# Changing an antibody against the J domain of DNJ1

The antibody covers a lysine-rich surface made of helices and a connecting loop, with a few hydrophobic side chains among the charges. This surface belongs to the J domain of DNJ1, a tetratricopeptide repeat and J domain-containing co-chaperone from Fusarium oxysporum f. sp. lycopersici.

Target sequence: DYYKVLGVENDADERQIKSAYRKQSKIFHPDKAAKQGIPKEEAEKKMASINEAYEVLSDPELRARFDRGD

Starting antibody Fv: VH: QVQLVQSGAEVKKPGSSVKVSCKASGYTFTDYFMHWVRQAPGQGLEWIGVILPEYDYTAYNQKFKGRATITADKSTSTAYMELSSLRSEDTAVYYCARREIPDDDSDEPDIVWGQGTLVTVSS VL: QIQLTQSPSSLSASVGDRVTITCSASSSVLEVYWYQQKPGKAPKAWIYKASNLESGVPSRFSGSGSGTDYTLTISSLQPEDFATYYCQQVLDDSLTFGGGTKVEIK

Residues are numbered sequentially along each chain, not by an antibody scheme. All structures and shifts in binding are computed by a model that judges predicted interfaces, and none is measured.

## Heavy-chain F33L and P102I

Q: What do heavy-chain F33L in CDR-H1 and P102I in CDR-H3 do to the starting design?

A: The variant ranks far worse. Originally, the F33 ring rests against target I27, Q36 and I38, while P102 makes a backbone hydrogen bond to target K32. The variant has no reliable predicted placement, and this round cannot separate the two changes.

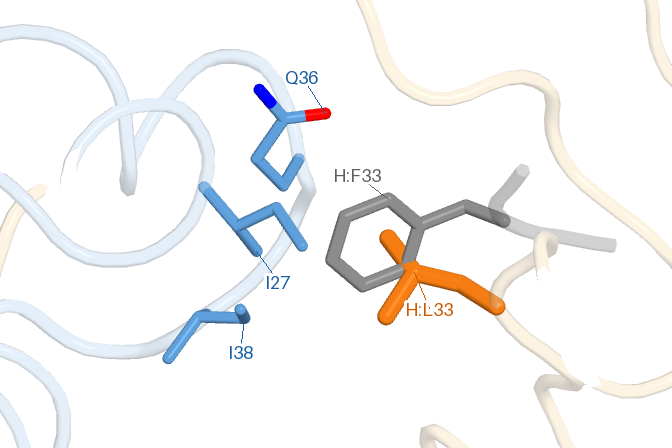
Heavy-chain F33L, with the old side chain in gray, the new one in orange, and target I27, Q36 and I38 in blue. Here and below, any dashes link polar atoms that lie close in one sampled model; the text counts only contacts that most of the models share.

## Heavy-chain Y57R and light-chain S94H

Q: How does heavy-chain Y57R in CDR-H2 fare alongside light-chain S94H in CDR-L3?

A: Predicted affinity is much lower. The tyrosine lies against target F28 and I38 and hydrogen-bonds to E42, whereas the serine only grazes target G37. A charged arginine may suit that hydrophobic patch poorly, though the new contacts are uncertain.

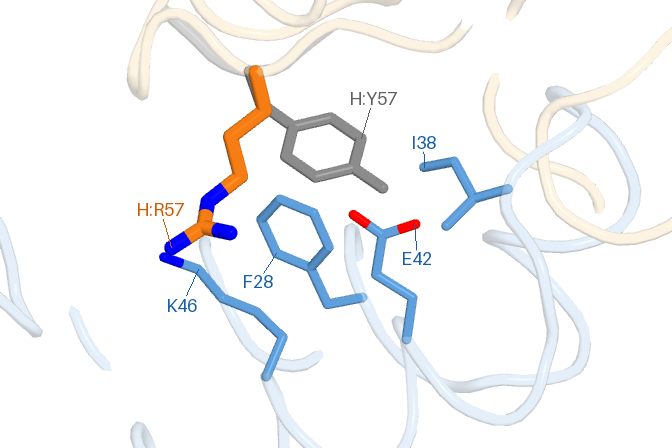
Heavy-chain Y57R, overlaid on the earlier pose, with target F28, I38, E42 and K46.

## Heavy-chain P102L

Q: What happens with heavy-chain P102L alone?

A: The modelled interaction gets much weaker. Proline, whose backbone bonds to target K32, restricts the shape of a loop, and leucine is larger and more flexible. CDR-H3 may need that restraint in this particular design, but there is no dependable structure to confirm it.

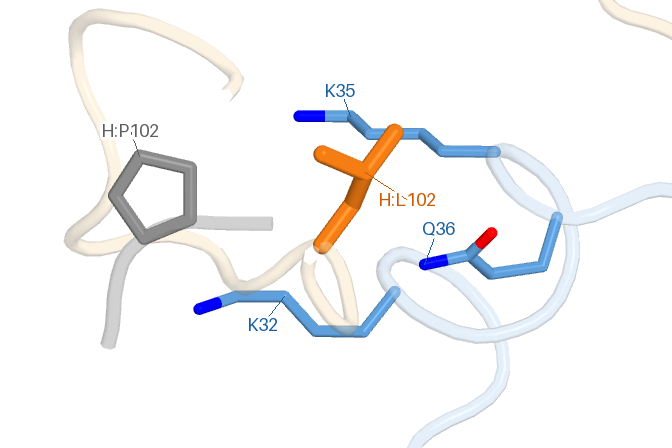
Heavy-chain P102L, overlaid on the earlier pose, with target K32, K35 and Q36.

## Heavy-chain F33L and V50L

Q: What if heavy-chain F33L is paired with V50L in CDR-H2?

A: This pair ranks far worse than the start, and its placement is unclear. V50 has only a marginal contact with target Q36. Both rounds containing F33L fare badly, which suggests that leucine cannot replace the broad ring against target Q36 and I38, although F33L is never tested alone.

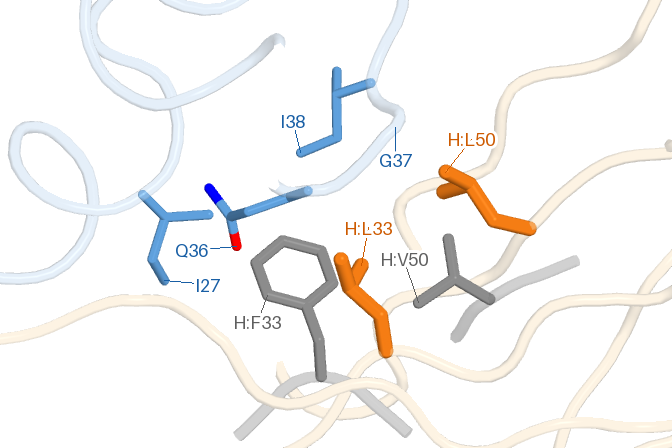
Heavy-chain F33L and V50L beside target I27, Q36, G37 and I38.

## Heavy-chain R99Q

Q: How does the design respond to heavy-chain R99Q in CDR-H3?

A: Its predicted affinity is far lower. R99 forms a hydrogen bond with target Q36 that involves the backbone. Glutamine can also hydrogen-bond, but it is shorter and uncharged, so reach or charge may matter here. Its own contacts cannot be assigned.

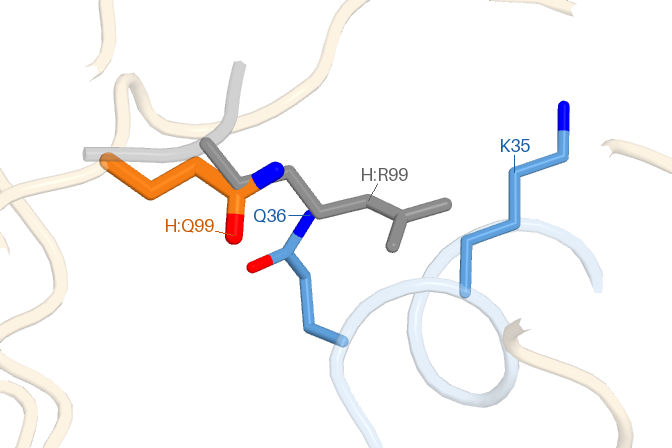
Heavy-chain R99Q beside target K35 and Q36.

## Heavy-chain H35N

Q: What follows from heavy-chain H35N in CDR-H1?

A: A much weaker modelled interaction follows, with no trustworthy pose. The histidine both presses against target Q36 and hydrogen-bonds to it. Asparagine keeps the polarity but is probably too small to fill the same space.

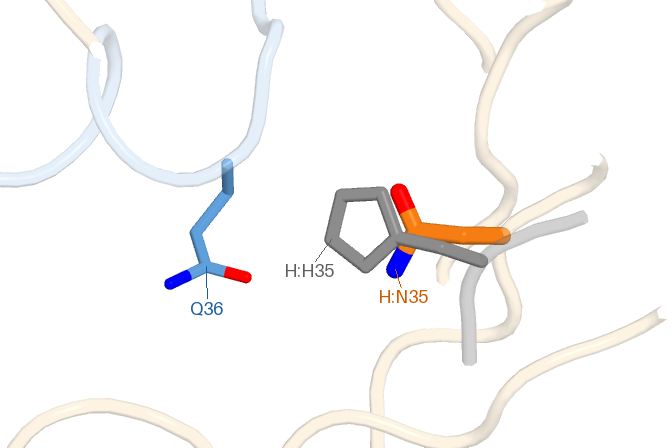
Heavy-chain H35N beside target Q36.

## Light-chain Y33R

Q: Where does light-chain Y33R in CDR-L1 rank?

A: It ranks far worse. The tyrosine only brushes target K35, so its contacts do not explain so large a loss. Arginine might repel that lysine or disturb the antibody's own packing, but the prediction is too uncertain to tell.

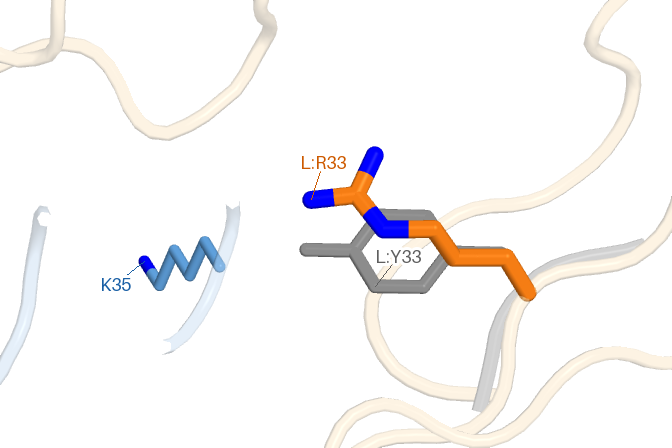
Light-chain Y33R, overlaid on the earlier pose, with target K35.

## Heavy-chain Y57R

Q: What does heavy-chain Y57R do by itself?

A: Predicted affinity is again much lower, so this change is harmful even without light-chain S94H. No clear pose emerges. The likely cost is trading an aromatic ring on target F28 and I38 for a flexible, charged side chain, despite the acidic target E42 nearby.

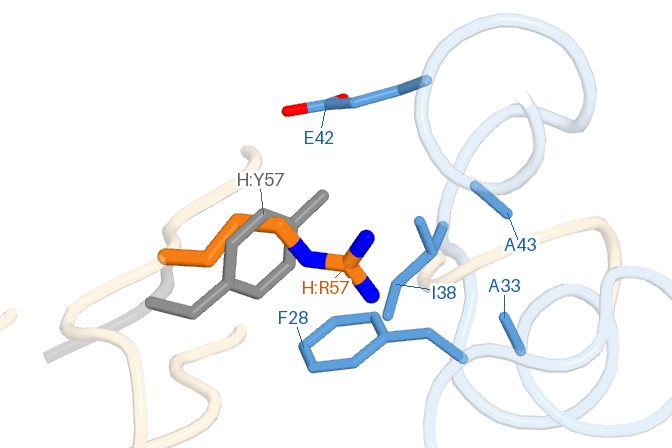
Heavy-chain Y57R, overlaid on the earlier pose, with target F28, A33, I38, E42 and A43.

## Heavy-chain D105S

Q: What is the effect of heavy-chain D105S in CDR-H3?

A: The modelled interaction weakens sharply. The aspartate forms a salt bridge with target K35, which neutral serine cannot reproduce. The starting arrangement seems to depend on this charge, although the serine's contacts remain unresolved.

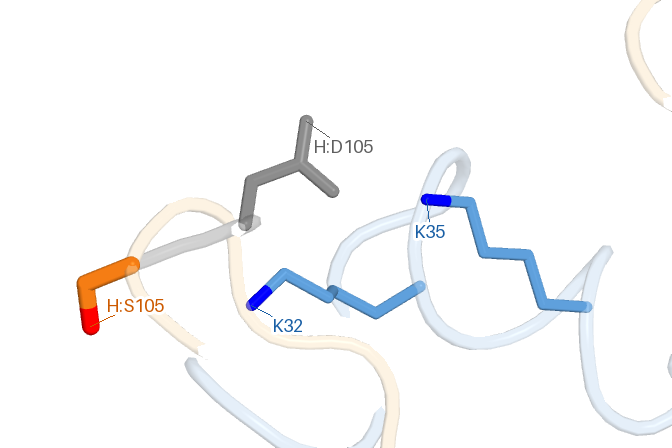
Heavy-chain D105S, overlaid on the earlier pose, with target K32 and K35.

## Heavy-chain D103S

Q: How does heavy-chain D103S, in the same loop, compare with the start?

A: It ranks far worse and cannot be placed reliably. D103 lies against target K26, forms a salt bridge with it, and makes a backbone hydrogen bond to target K32. Serine could in principle keep a backbone bond, so the lost charge is the likelier cause.

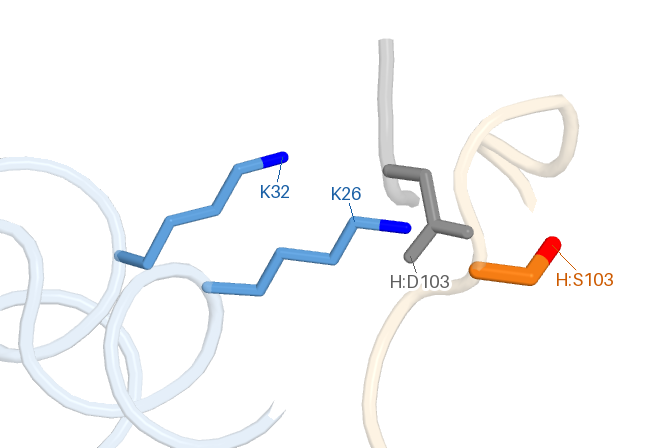
Heavy-chain D103S beside target K26 and K32.

## Light-chain S94G

Q: What comes of light-chain S94G in CDR-L3?

A: Predicted affinity is higher, and this becomes the best design so far. Glycine, like serine, only skims target G37, but elsewhere heavy-chain R99 gains a hydrogen bond to the backbone of target K35. Glycine's small size or flexibility may let the interface settle differently.

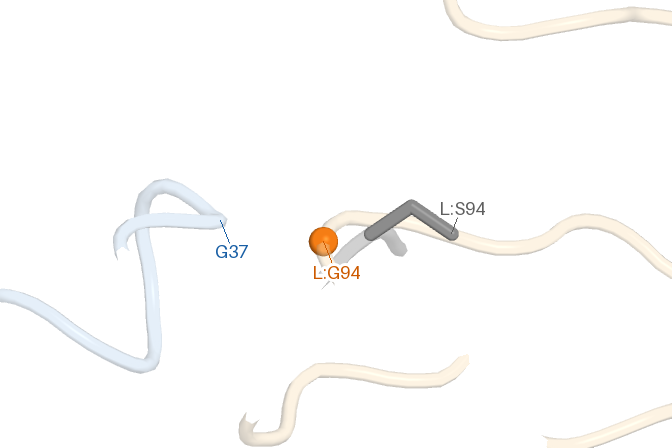
Light-chain S94G beside target G37.

## Light-chain G94L and L95V

Q: Building on that design, what do light-chain G94L and L95V do?

A: They make the modelled interaction far weaker and leave the pose in doubt. Beforehand, G94 sits at the edge of target G37, and L95 rests on target Q36 and G37. Leucine at 94 may crowd the target's loop, or the shorter valine may fail to reach it.

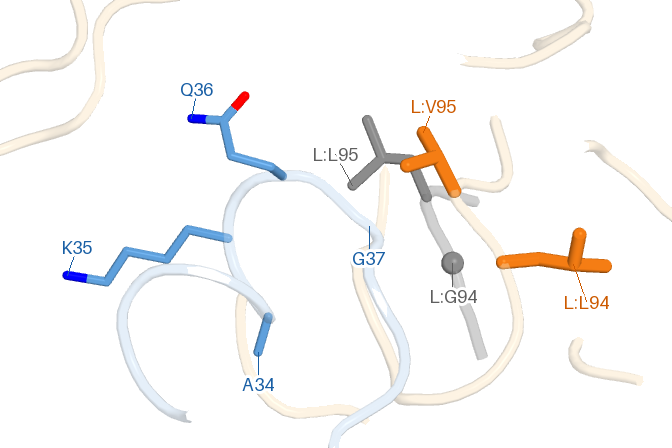
Light-chain G94L and L95V beside target A34, K35, Q36 and G37.

## Light-chain E31L and D92L

Q: How do light-chain E31L in CDR-L1 and D92L in CDR-L3 fare together?

A: They rank far worse than the best design so far. E31 leans on target K35 and forms a salt bridge with it, while D92 scarcely meets target P39 and K40. Removing two acids facing a basic surface plausibly hurts, but neither change is isolated and the new contacts are unknown.

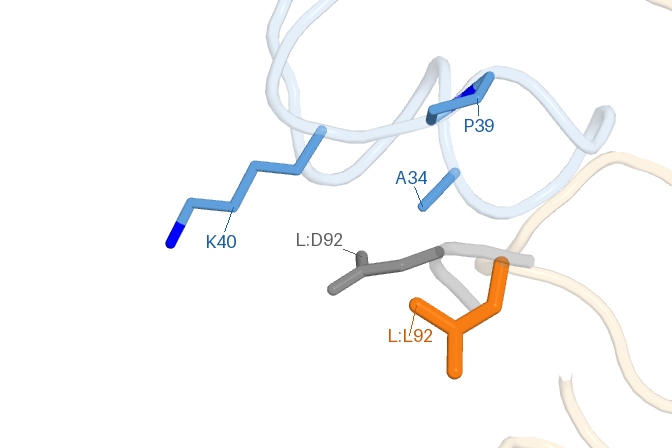
Light-chain D92L, overlaid on the earlier pose, with target A34, P39 and K40.

## Heavy-chain Y57F

Q: What happens when heavy-chain Y57F removes the ring's hydroxyl?

A: The modelled interaction gets stronger, and the change is kept alongside light-chain S94G. Phenylalanine gives up the hydrogen bond to target E42, stays against F28 and I38, and adds contact with K46. Heavy-chain A59 also comes to rest on target I38. The ring, rather than the hydroxyl, appears to be what this patch needs.

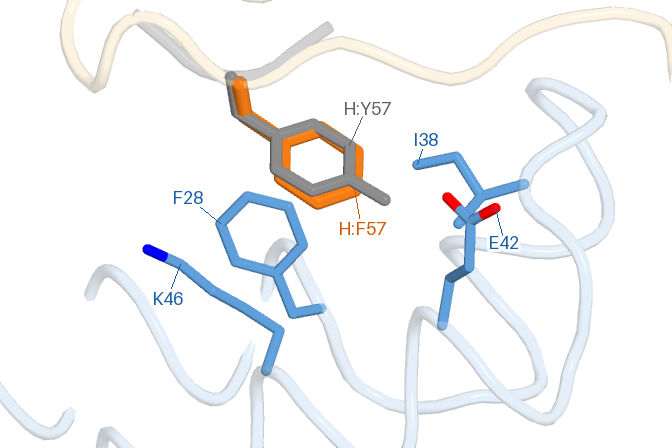
Heavy-chain Y57F beside target F28, I38, E42 and K46.

## Heavy-chain F57L

Q: What does heavy-chain F57L do at the same position?

A: Predicted affinity is lower, so phenylalanine stays. Leucine still meets target F28 and I38 but no longer K46. The salt bridge from heavy-chain K65 to target E42 also disappears, as does the packing of light-chain L95 against target G37. Hydrophobicity seems to do only part of the job, with the ring supplying useful reach.

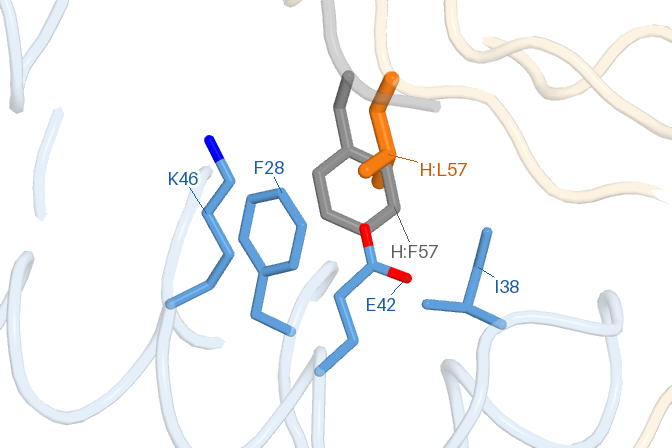
Heavy-chain F57L beside target F28, I38, E42 and K46.

## Light-chain D92S

Q: Where does light-chain D92S rank?

A: It ranks about the same and is not carried forward. In the best design so far, D92 lies against target K40, and their backbones share a hydrogen bond. Serine loses the packing but keeps the bond, which needs no particular side chain. Heavy-chain D103 gains a salt bridge with target K32, perhaps offsetting any loss.

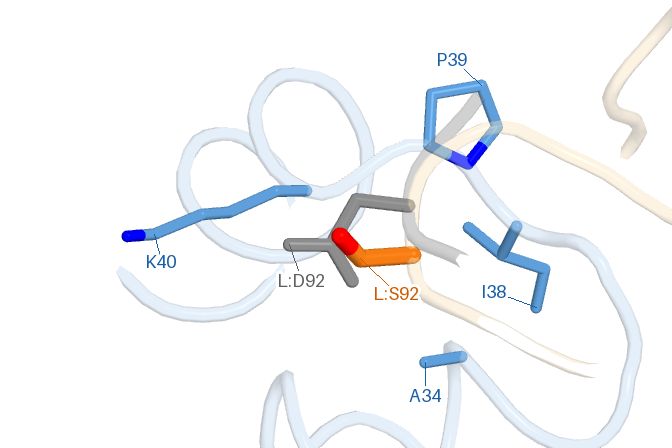
Light-chain D92S beside target A34, I38, P39 and K40.

## Heavy-chain E100Q and P102L

Q: What results from combining heavy-chain E100Q and P102L in CDR-H3?

A: The design ranks better, and both changes are kept. Position 100 hardly touches target Q36 before or after. P102 by now only grazes target K32, whereas L102 lies against target K35 and makes a backbone hydrogen bond to Q36.

The antibody also shifts on the target. Heavy-chain W47 gains contact with target P39, and heavy-chain Y55 gains contact with target I27 and a backbone hydrogen bond to K46. In exchange, heavy-chain F33 leaves target I27, and heavy-chain H35 loses its packing and hydrogen bond with target Q36.

P102L alone ranks far worse in the starting design, so its effect appears to depend on context. The difference could come from E100Q, the changes kept earlier, or both.

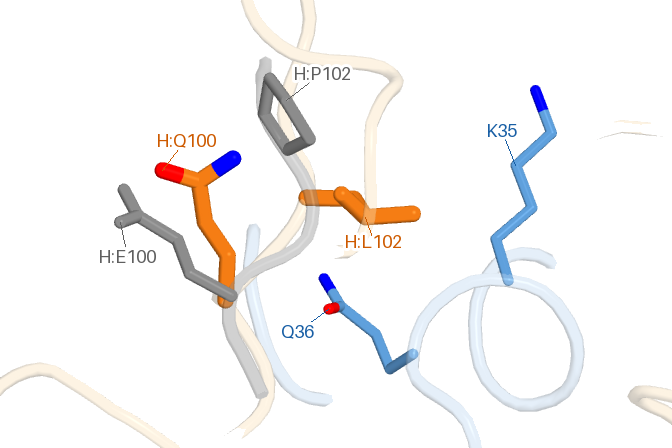
Heavy-chain E100Q and P102L, with the old binder overlaid on the new pose, beside target K35 and Q36.

## The resulting design

The best design overall carries light-chain S94G and heavy-chain Y57F, E100Q and P102L. It ranks far better than the start, and its interface is predicted with confidence.

Final sequence: VH: QVQLVQSGAEVKKPGSSVKVSCKASGYTFTDYFMHWVRQAPGQGLEWIGVILPEYDFTAYNQKFKGRATITADKSTSTAYMELSSLRSEDTAVYYCARRQILDDDSDEPDIVWGQGTLVTVSS VL: QIQLTQSPSSLSASVGDRVTITCSASSSVLEVYWYQQKPGKAPKAWIYKASNLESGVPSRFSGSGSGTDYTLTISSLQPEDFATYYCQQVLDDGLTFGGGTKVEIK

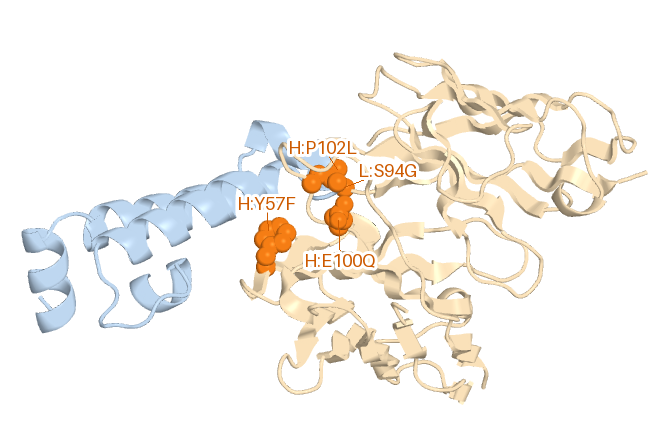
The whole final complex, with the target in pale blue, the binder in pale orange, and side chains that differ from the start as orange spheres.

## What this target wants from a binder

The predictions favor hydrophobic cover over target I27, F28 and I38, supplied by heavy-chain F33, L52, Y55, F57 and I101. At heavy-chain 57, phenylalanine does better than tyrosine or leucine, and arginine does badly.

Along target K35 to K40, they favor backbone hydrogen bonds, involving heavy-chain R99 and L102 and light-chain D92, with nonpolar support from heavy-chain W47 and light-chain V90 and L95. Light-chain 92 accepts aspartate or serine, and glycine is the best residue tried at light-chain 94. Leucine at heavy-chain 102 is favored only in company with the other retained changes. Nearby, heavy-chain K65 offers a positive charge to target E42.

The predictions argue against glutamine at heavy-chain 99, asparagine at heavy-chain 35, arginine at light-chain 33, and serine in place of the acids at heavy-chain 103 and 105. Those warnings come from the starting pose, and several of the contacts behind them are absent from the final one, so they are worth retesting whenever the antibody shifts.